Interviewer: The site on this RidA family protein from Pseudomonadota is mostly helical, with charged side chains lying among hydrophobic ones. A binder has to cover the greasy parts without stranding the charges away from water.

The target sequence: MIQRFEVGKRLSEMAVFNRTVYLSGQVAEDSSASIQVQTSQVLAAIDDLLAQAGSDKTRILHAQIFLRDLGDFAAMNQVWEEWLVEGHAPTRATVQAALADPKWKVEIVVVAAA

The starting minibinder, 74 residues long: RVEFRPLRRKRKGKLLLMMVFKAYDEDGNLRQYTVYVFEDKGEVWAKVFVYDEDGRLVELGELSLEELIELINQ

How do they meet?

Designer: Every structure and binding outcome here is computed rather than measured. The binder lays a sheet against the helices. Its first strand presents Leu15, Met18 and Val20, its second Gln32, Thr34 and Tyr36, and its third Lys47, Phe49 and Tyr51. Mutations are always in the binder, and each mutant is compared with the template, the best design so far.

Interviewer: Does combining M19F, K22E, F49M and D54F reduce affinity for the target?

Designer: Yes, predicted affinity falls steeply. Met49 still lies against target Asp47, but a flexible chain replaces a flat ring. Phe54 keeps the backbone hydrogen bond to target His88, and binder positions 19 and 22 are marginal. Binder Gln32 also loses its bond to target Leu84. No single cause can be separated out.

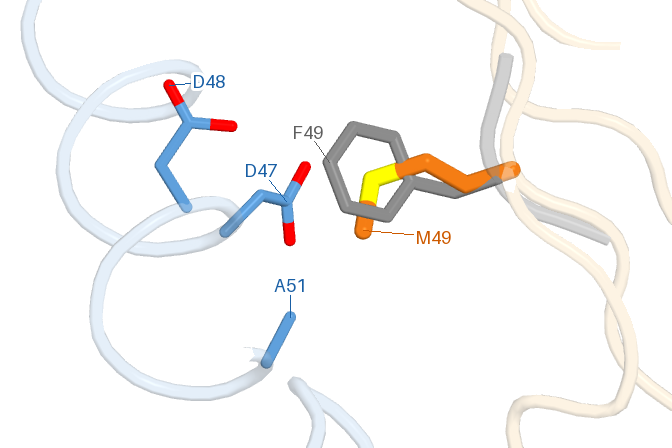
F49M beside target Asp47, Asp48 and Ala51, with the old side chain gray, the new one orange and target residues blue. Only one of the repeated predictions is pictured each time, with dashes for its possible hydrogen bonds; the text counts only contacts that most of the models share.

Interviewer: M18F with F49W: good idea or bad idea for binding?

Designer: Good idea. Predicted affinity rises greatly, and this becomes the template. Binder Met18 rested on target Trp83, whereas Phe18 also reaches Ser40 and Val79. Binder Trp49 extends the contact from target Asp47 to Asp48. Both larger side chains probably cover more helical surface, though their shares of the gain are unknown.

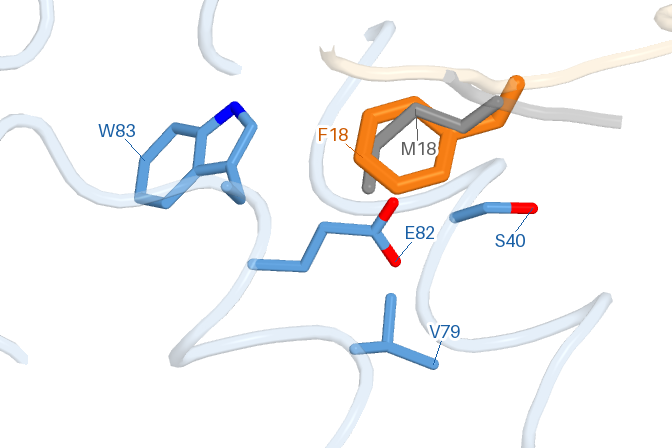
M18F with target Ser40, Val79, Glu82 and Trp83.

Interviewer: I'm tempted to drop the L17E, Q32E mutant. Would I miss a better binder?

Designer: No, it is predicted to bind about the same, so the template stays. Binder position 17 has no lasting contact either way. Glu32 gives up the hydrogen bond to the backbone of target Leu84, and binder Tyr36 loses its bond to the backbone of target Leu43. Neither bond seems essential.

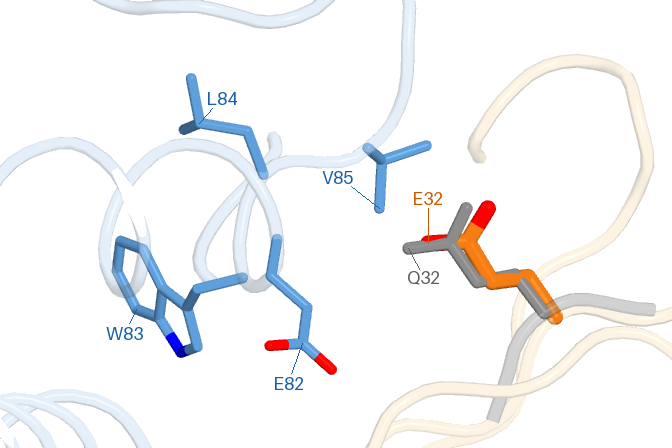
Q32E near target Leu84 and Val85.

Interviewer: Does the Y36M, L57F mutant show enhanced affinity over the template?

Designer: No, predicted affinity is greatly diminished, and no reliable bound arrangement emerges. Binder Tyr36 lay against target Leu43, Ala44 and Asp47, hydrogen bonding to Asp47, Trp83 and the Leu43 backbone. Methionine has neither ring nor hydroxyl, a likely cause, although replacing binder Leu57 beside target Asp56 may contribute.

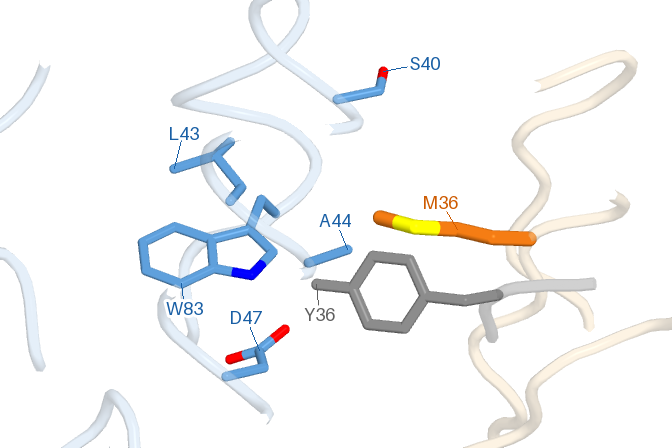
Y36M with target Leu43, Ala44, Asp47 and Trp83.

Interviewer: Do Q32W and Y51R reduce affinity?

Designer: Yes, severely in the prediction, which cannot place the binder with confidence. Its Tyr51 covered target Lys57, Thr58 and Val85. Arginine would trade that ring for a positive charge near a lysine, and tryptophan may be too bulky at binder position 32, but both explanations are conjecture.

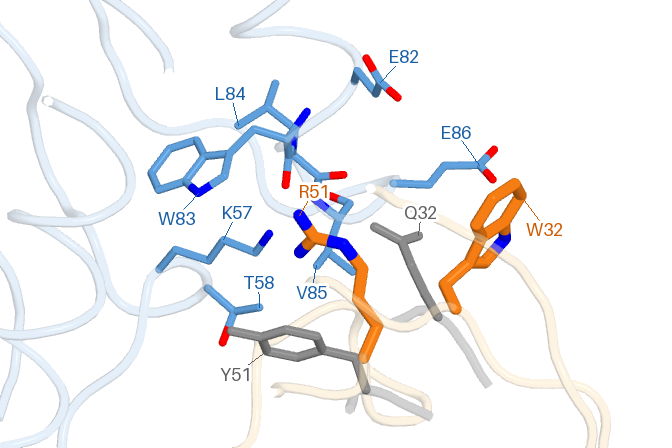
Y51R and Q32W laid onto the earlier pose, near target Lys57, Thr58, Leu84 and Val85.

Interviewer: F18N, T34D, K47E and L60F: good idea or bad?

Designer: Bad idea; modelled binding drops sharply. Binder Asn18 hydrogen bonds to target Ser40 but abandons hydrophobic Val79 and Trp83. Glu47 puts a negative charge beside target Asp48, where lysine made a salt bridge. These losses apparently outweigh the gains, which include binder Asp34 pairing with target Lys57 and binder Phe60 meeting target Ala51.

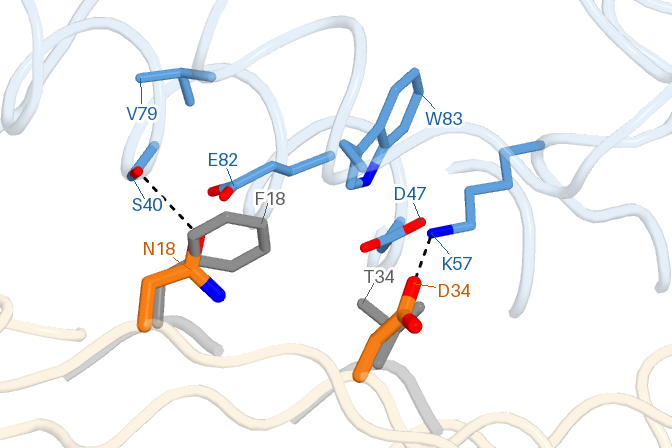
F18N and T34D with target Ser40, Lys57, Val79 and Trp83.

Interviewer: If I drop the mutant with L15Y, F18V, K47N and D54Q, do I miss a better binder?

Designer: No, predicted binding declines. Val18 only grazes target Ser40, and Asn47 cannot make the salt bridge to target Asp48. Tyr15 shifts from target Ser40 and Gln41 to Ala44 and Asp48, hydrogen bonding to the latter, and Gln54 bonds through its backbone to target His88. That seems too little to replace the lost ring and charge.

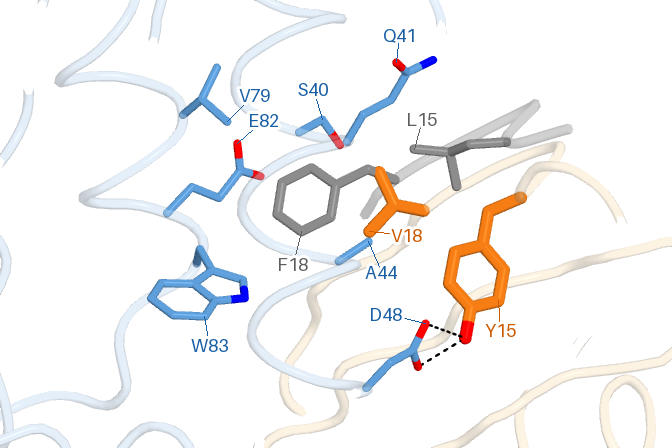
L15Y and F18V with target Ser40, Ala44, Asp48 and Trp83.

Interviewer: Does G55H with L57H enhance affinity?

Designer: No, computed affinity is much diminished. In this binder loop, His55 loses glycine's light touch on target Thr58, Val85 and His88, while His57 spreads from target Asp56 to Asp47 and Lys57. Binder Tyr36 and Tyr51 lose contact with target Leu43 and Lys57, respectively, so the bulkier loop may unseat the sheet.

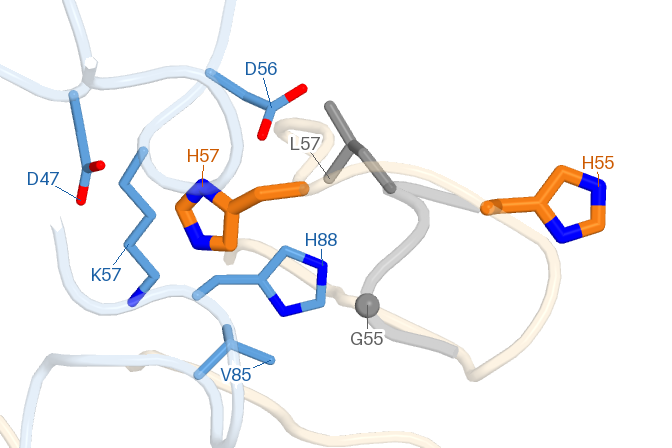
L57H and G55H near target Asp47, Asp56, Lys57 and His88.

Interviewer: Do F18T, Q32I, Y36F and Y51P together reduce affinity?

Designer: Yes, the predicted loss is large, with no trustworthy placement on the target. The binder loses rings at positions 18 and 51 and the hydroxyl at 36. Proline, lacking a backbone NH, may also disrupt the third strand. Any of these could contribute.

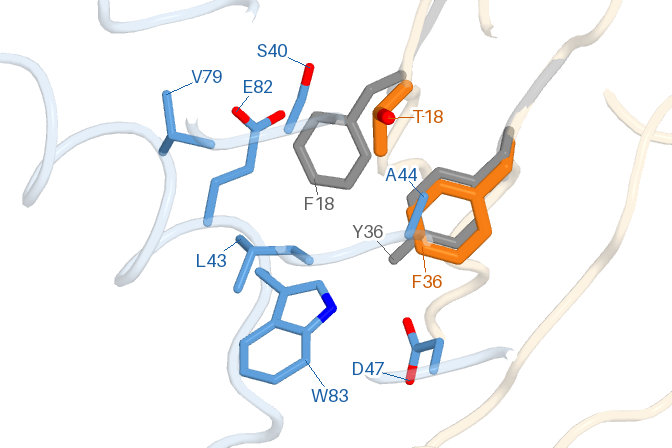
Y36F and F18T laid onto the earlier pose, with target Leu43, Asp47, Val79 and Trp83.

Interviewer: Q32S, Y36F, W49Y and S64T: good or bad for binding?

Designer: Bad; predicted binding drops, and the binder sits differently. Phe36 lies on target Ser40, Gln41 and Ala44, without tyrosine's hydrogen bonds. Tyr49 meets target Ala44 instead of Asp47 and Asp48, and binder Ser32 and Thr64 make no stable contact. The missing hydroxyl at 36 may have helped align the sheet.

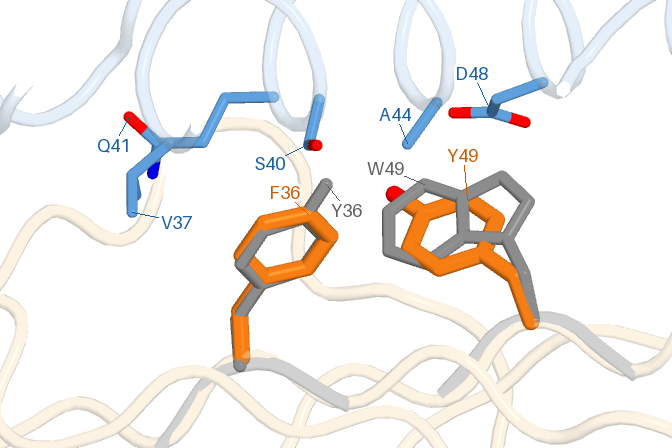
Y36F and W49Y near target Ser40, Gln41 and Ala44, with the old binder laid onto the new pose.

Interviewer: I'm tempted to drop the G13A, A23K, Q32E, L60F mutant. Would I miss a better binder?

Designer: Yes, keep it. It is predicted to bind better and becomes the template. On the fourth strand, Phe60 settles onto target Ala51, which leucine hardly reached; a small alanine leaves room for a ring. Ala13 still just brushes target Glu29, Lys23 has no steady partner, and Glu32 loses the bond to target Leu84. Phe60 is the likeliest contributor, but no mutant isolates it.

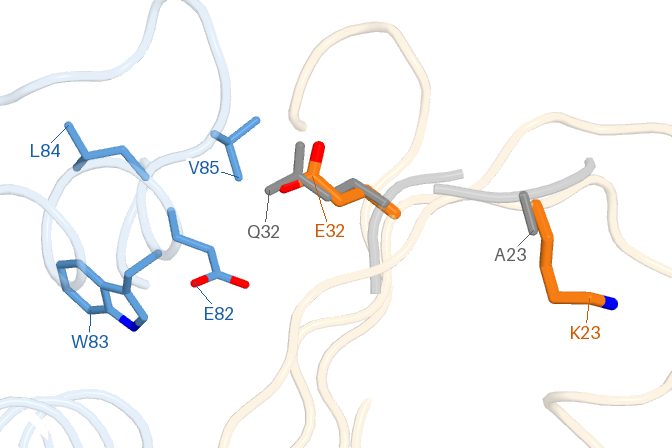
Q32E and A23K, with target Glu82, Trp83, Leu84 and Val85.

Interviewer: Do Y36F and K47R reduce affinity?

Designer: Yes, by a wide predicted margin. Phe36 again moves toward target Ser40 and Gln41, without the bonds to Asp47 and Trp83. Arg47 pairs with target Glu29 instead of Asp48, which binder Trp49 also leaves. Conservative as they look, these mutations together rearrange the interface.

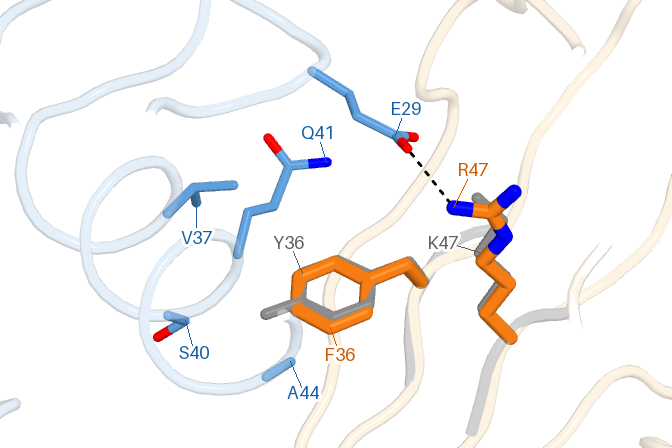
Y36F and K47R near target Glu29, Ser40, Gln41 and Ala44, with the old binder laid onto the new pose.

Interviewer: Is affinity enhanced by A13G, F38Y, W49F and F60A?

Designer: No, it is predicted to be far lower. Phe49 keeps target Asp47 but loses Asp48, and Ala60 falls short of target Ala51. Binder positions 13 and 38 remain glancing contacts, so shrinking the side chains at 49 and 60 is the more plausible cause.

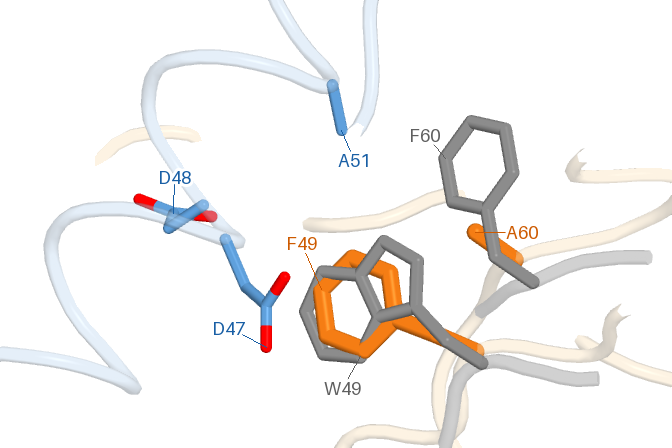
W49F and F60A with target Asp47, Asp48 and Ala51.

Interviewer: E32A, F38L, D54L and L57H: good idea or bad?

Designer: Bad idea; expected binding weakens. Ala32 and Leu38 lose only faint contacts, Leu54 still skims target His88, and His57 stays on target Asp56. Those changes explain little. Binder Tyr36 does pull away from target Leu43, as in the other mutant carrying L57H, so the effect may be indirect.

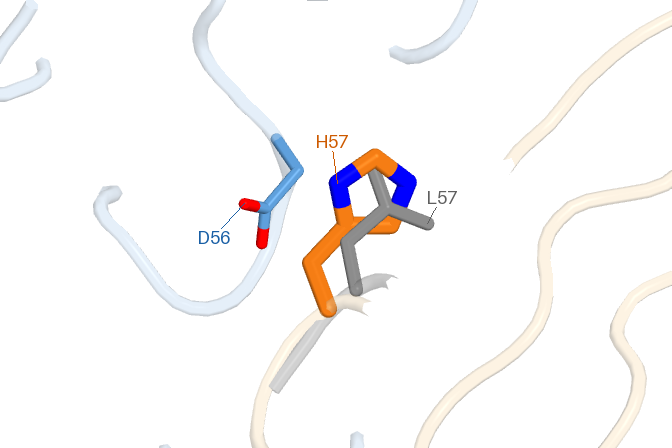
L57H beside target Asp56.

Interviewer: Would dropping the Y36F, G55K mutant mean missing a better binder?

Designer: No, modelled binding declines, and the binder shifts. Lys55 bonds through its backbone to target Lys57, where glycine bonded to Thr58. Phe36 once more lands on target Ser40, Gln41 and Ala44. That recurrence suggests the tyrosine hydroxyl positions the binder, although Y36F never appears alone.

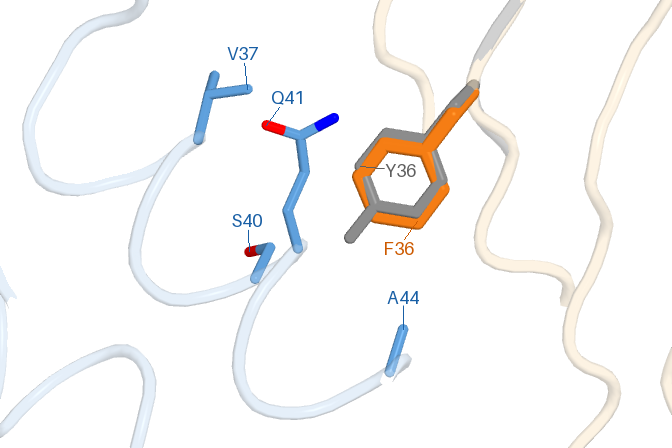
Y36F near target Val37, Ser40, Gln41 and Ala44, with the old binder laid onto the new pose.

Interviewer: Does the L7R, K10E, L15F, D54E mutant show enhanced affinity?

Designer: No, predicted affinity is greatly diminished. Yet Arg7 gains a salt bridge to target Asp48, and Phe15 adds target Val37 to Ser40 and Gln41, while binder loop positions 10 and 54 stay peripheral. The contacts do not explain this loss.

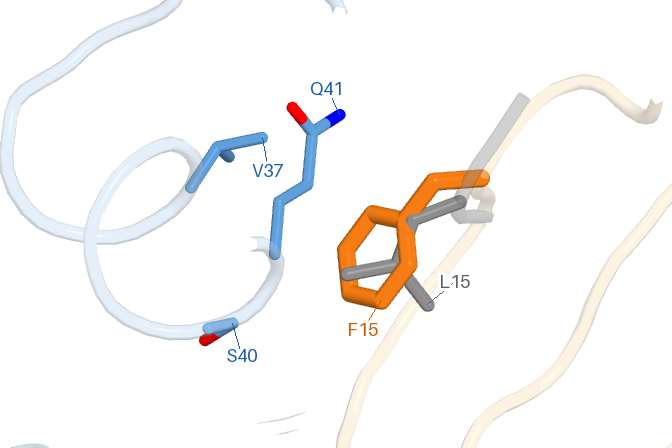
L15F with target Val37, Ser40 and Gln41.

Interviewer: Which design comes out best overall?

Designer: The one carrying M18F and F49W, followed by G13A, A23K, Q32E and L60F. It is predicted to bind far better than the start, with a confidently modelled interface.

Its sequence: RVEFRPLRRKRKAKLLLFMVFKKYDEDGNLREYTVYVFEDKGEVWAKVWVYDEDGRLVEFGELSLEELIELINQ

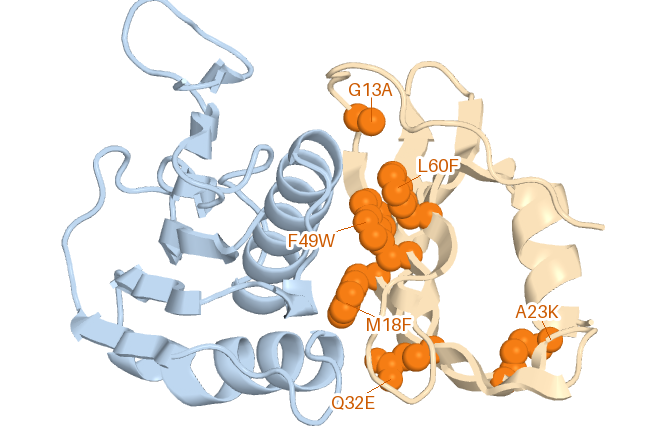
The final complex, with the target pale blue, the binder pale orange and side chains that differ from the start as orange spheres.

Interviewer: So what does this target want from a binder?

Designer: The predictions favor a sheet of broad aromatic side chains, held in place by well-positioned polar groups. On the binder, that means tyrosine at 36, hydrogen bonding to target Asp47 and Trp83, and phenylalanine at 18, over target Val79 and Trp83. They also favor tryptophan at 49 across target Asp47 and Asp48, tyrosine at 51 on target Lys57, Thr58 and Val85, and probably phenylalanine at 60 on target Ala51.

Around those rings, binder Lys47 pairs with target Asp48, and binder Thr34 hydrogen bonds to target Lys57. The binder's Leu15, Val20 and Leu57 add packing, and its Gly55 offers backbone to target Thr58. The hydrogen bond from binder position 32 appears dispensable.

The predictions disfavor mutants that shrink or remove those rings, delete the Tyr36 hydroxyl, replace Lys47 or crowd the loop at 55 and 57. Since the mutations came in groups, each preference is an inference, and extra contacts alone do not ensure better predicted binding.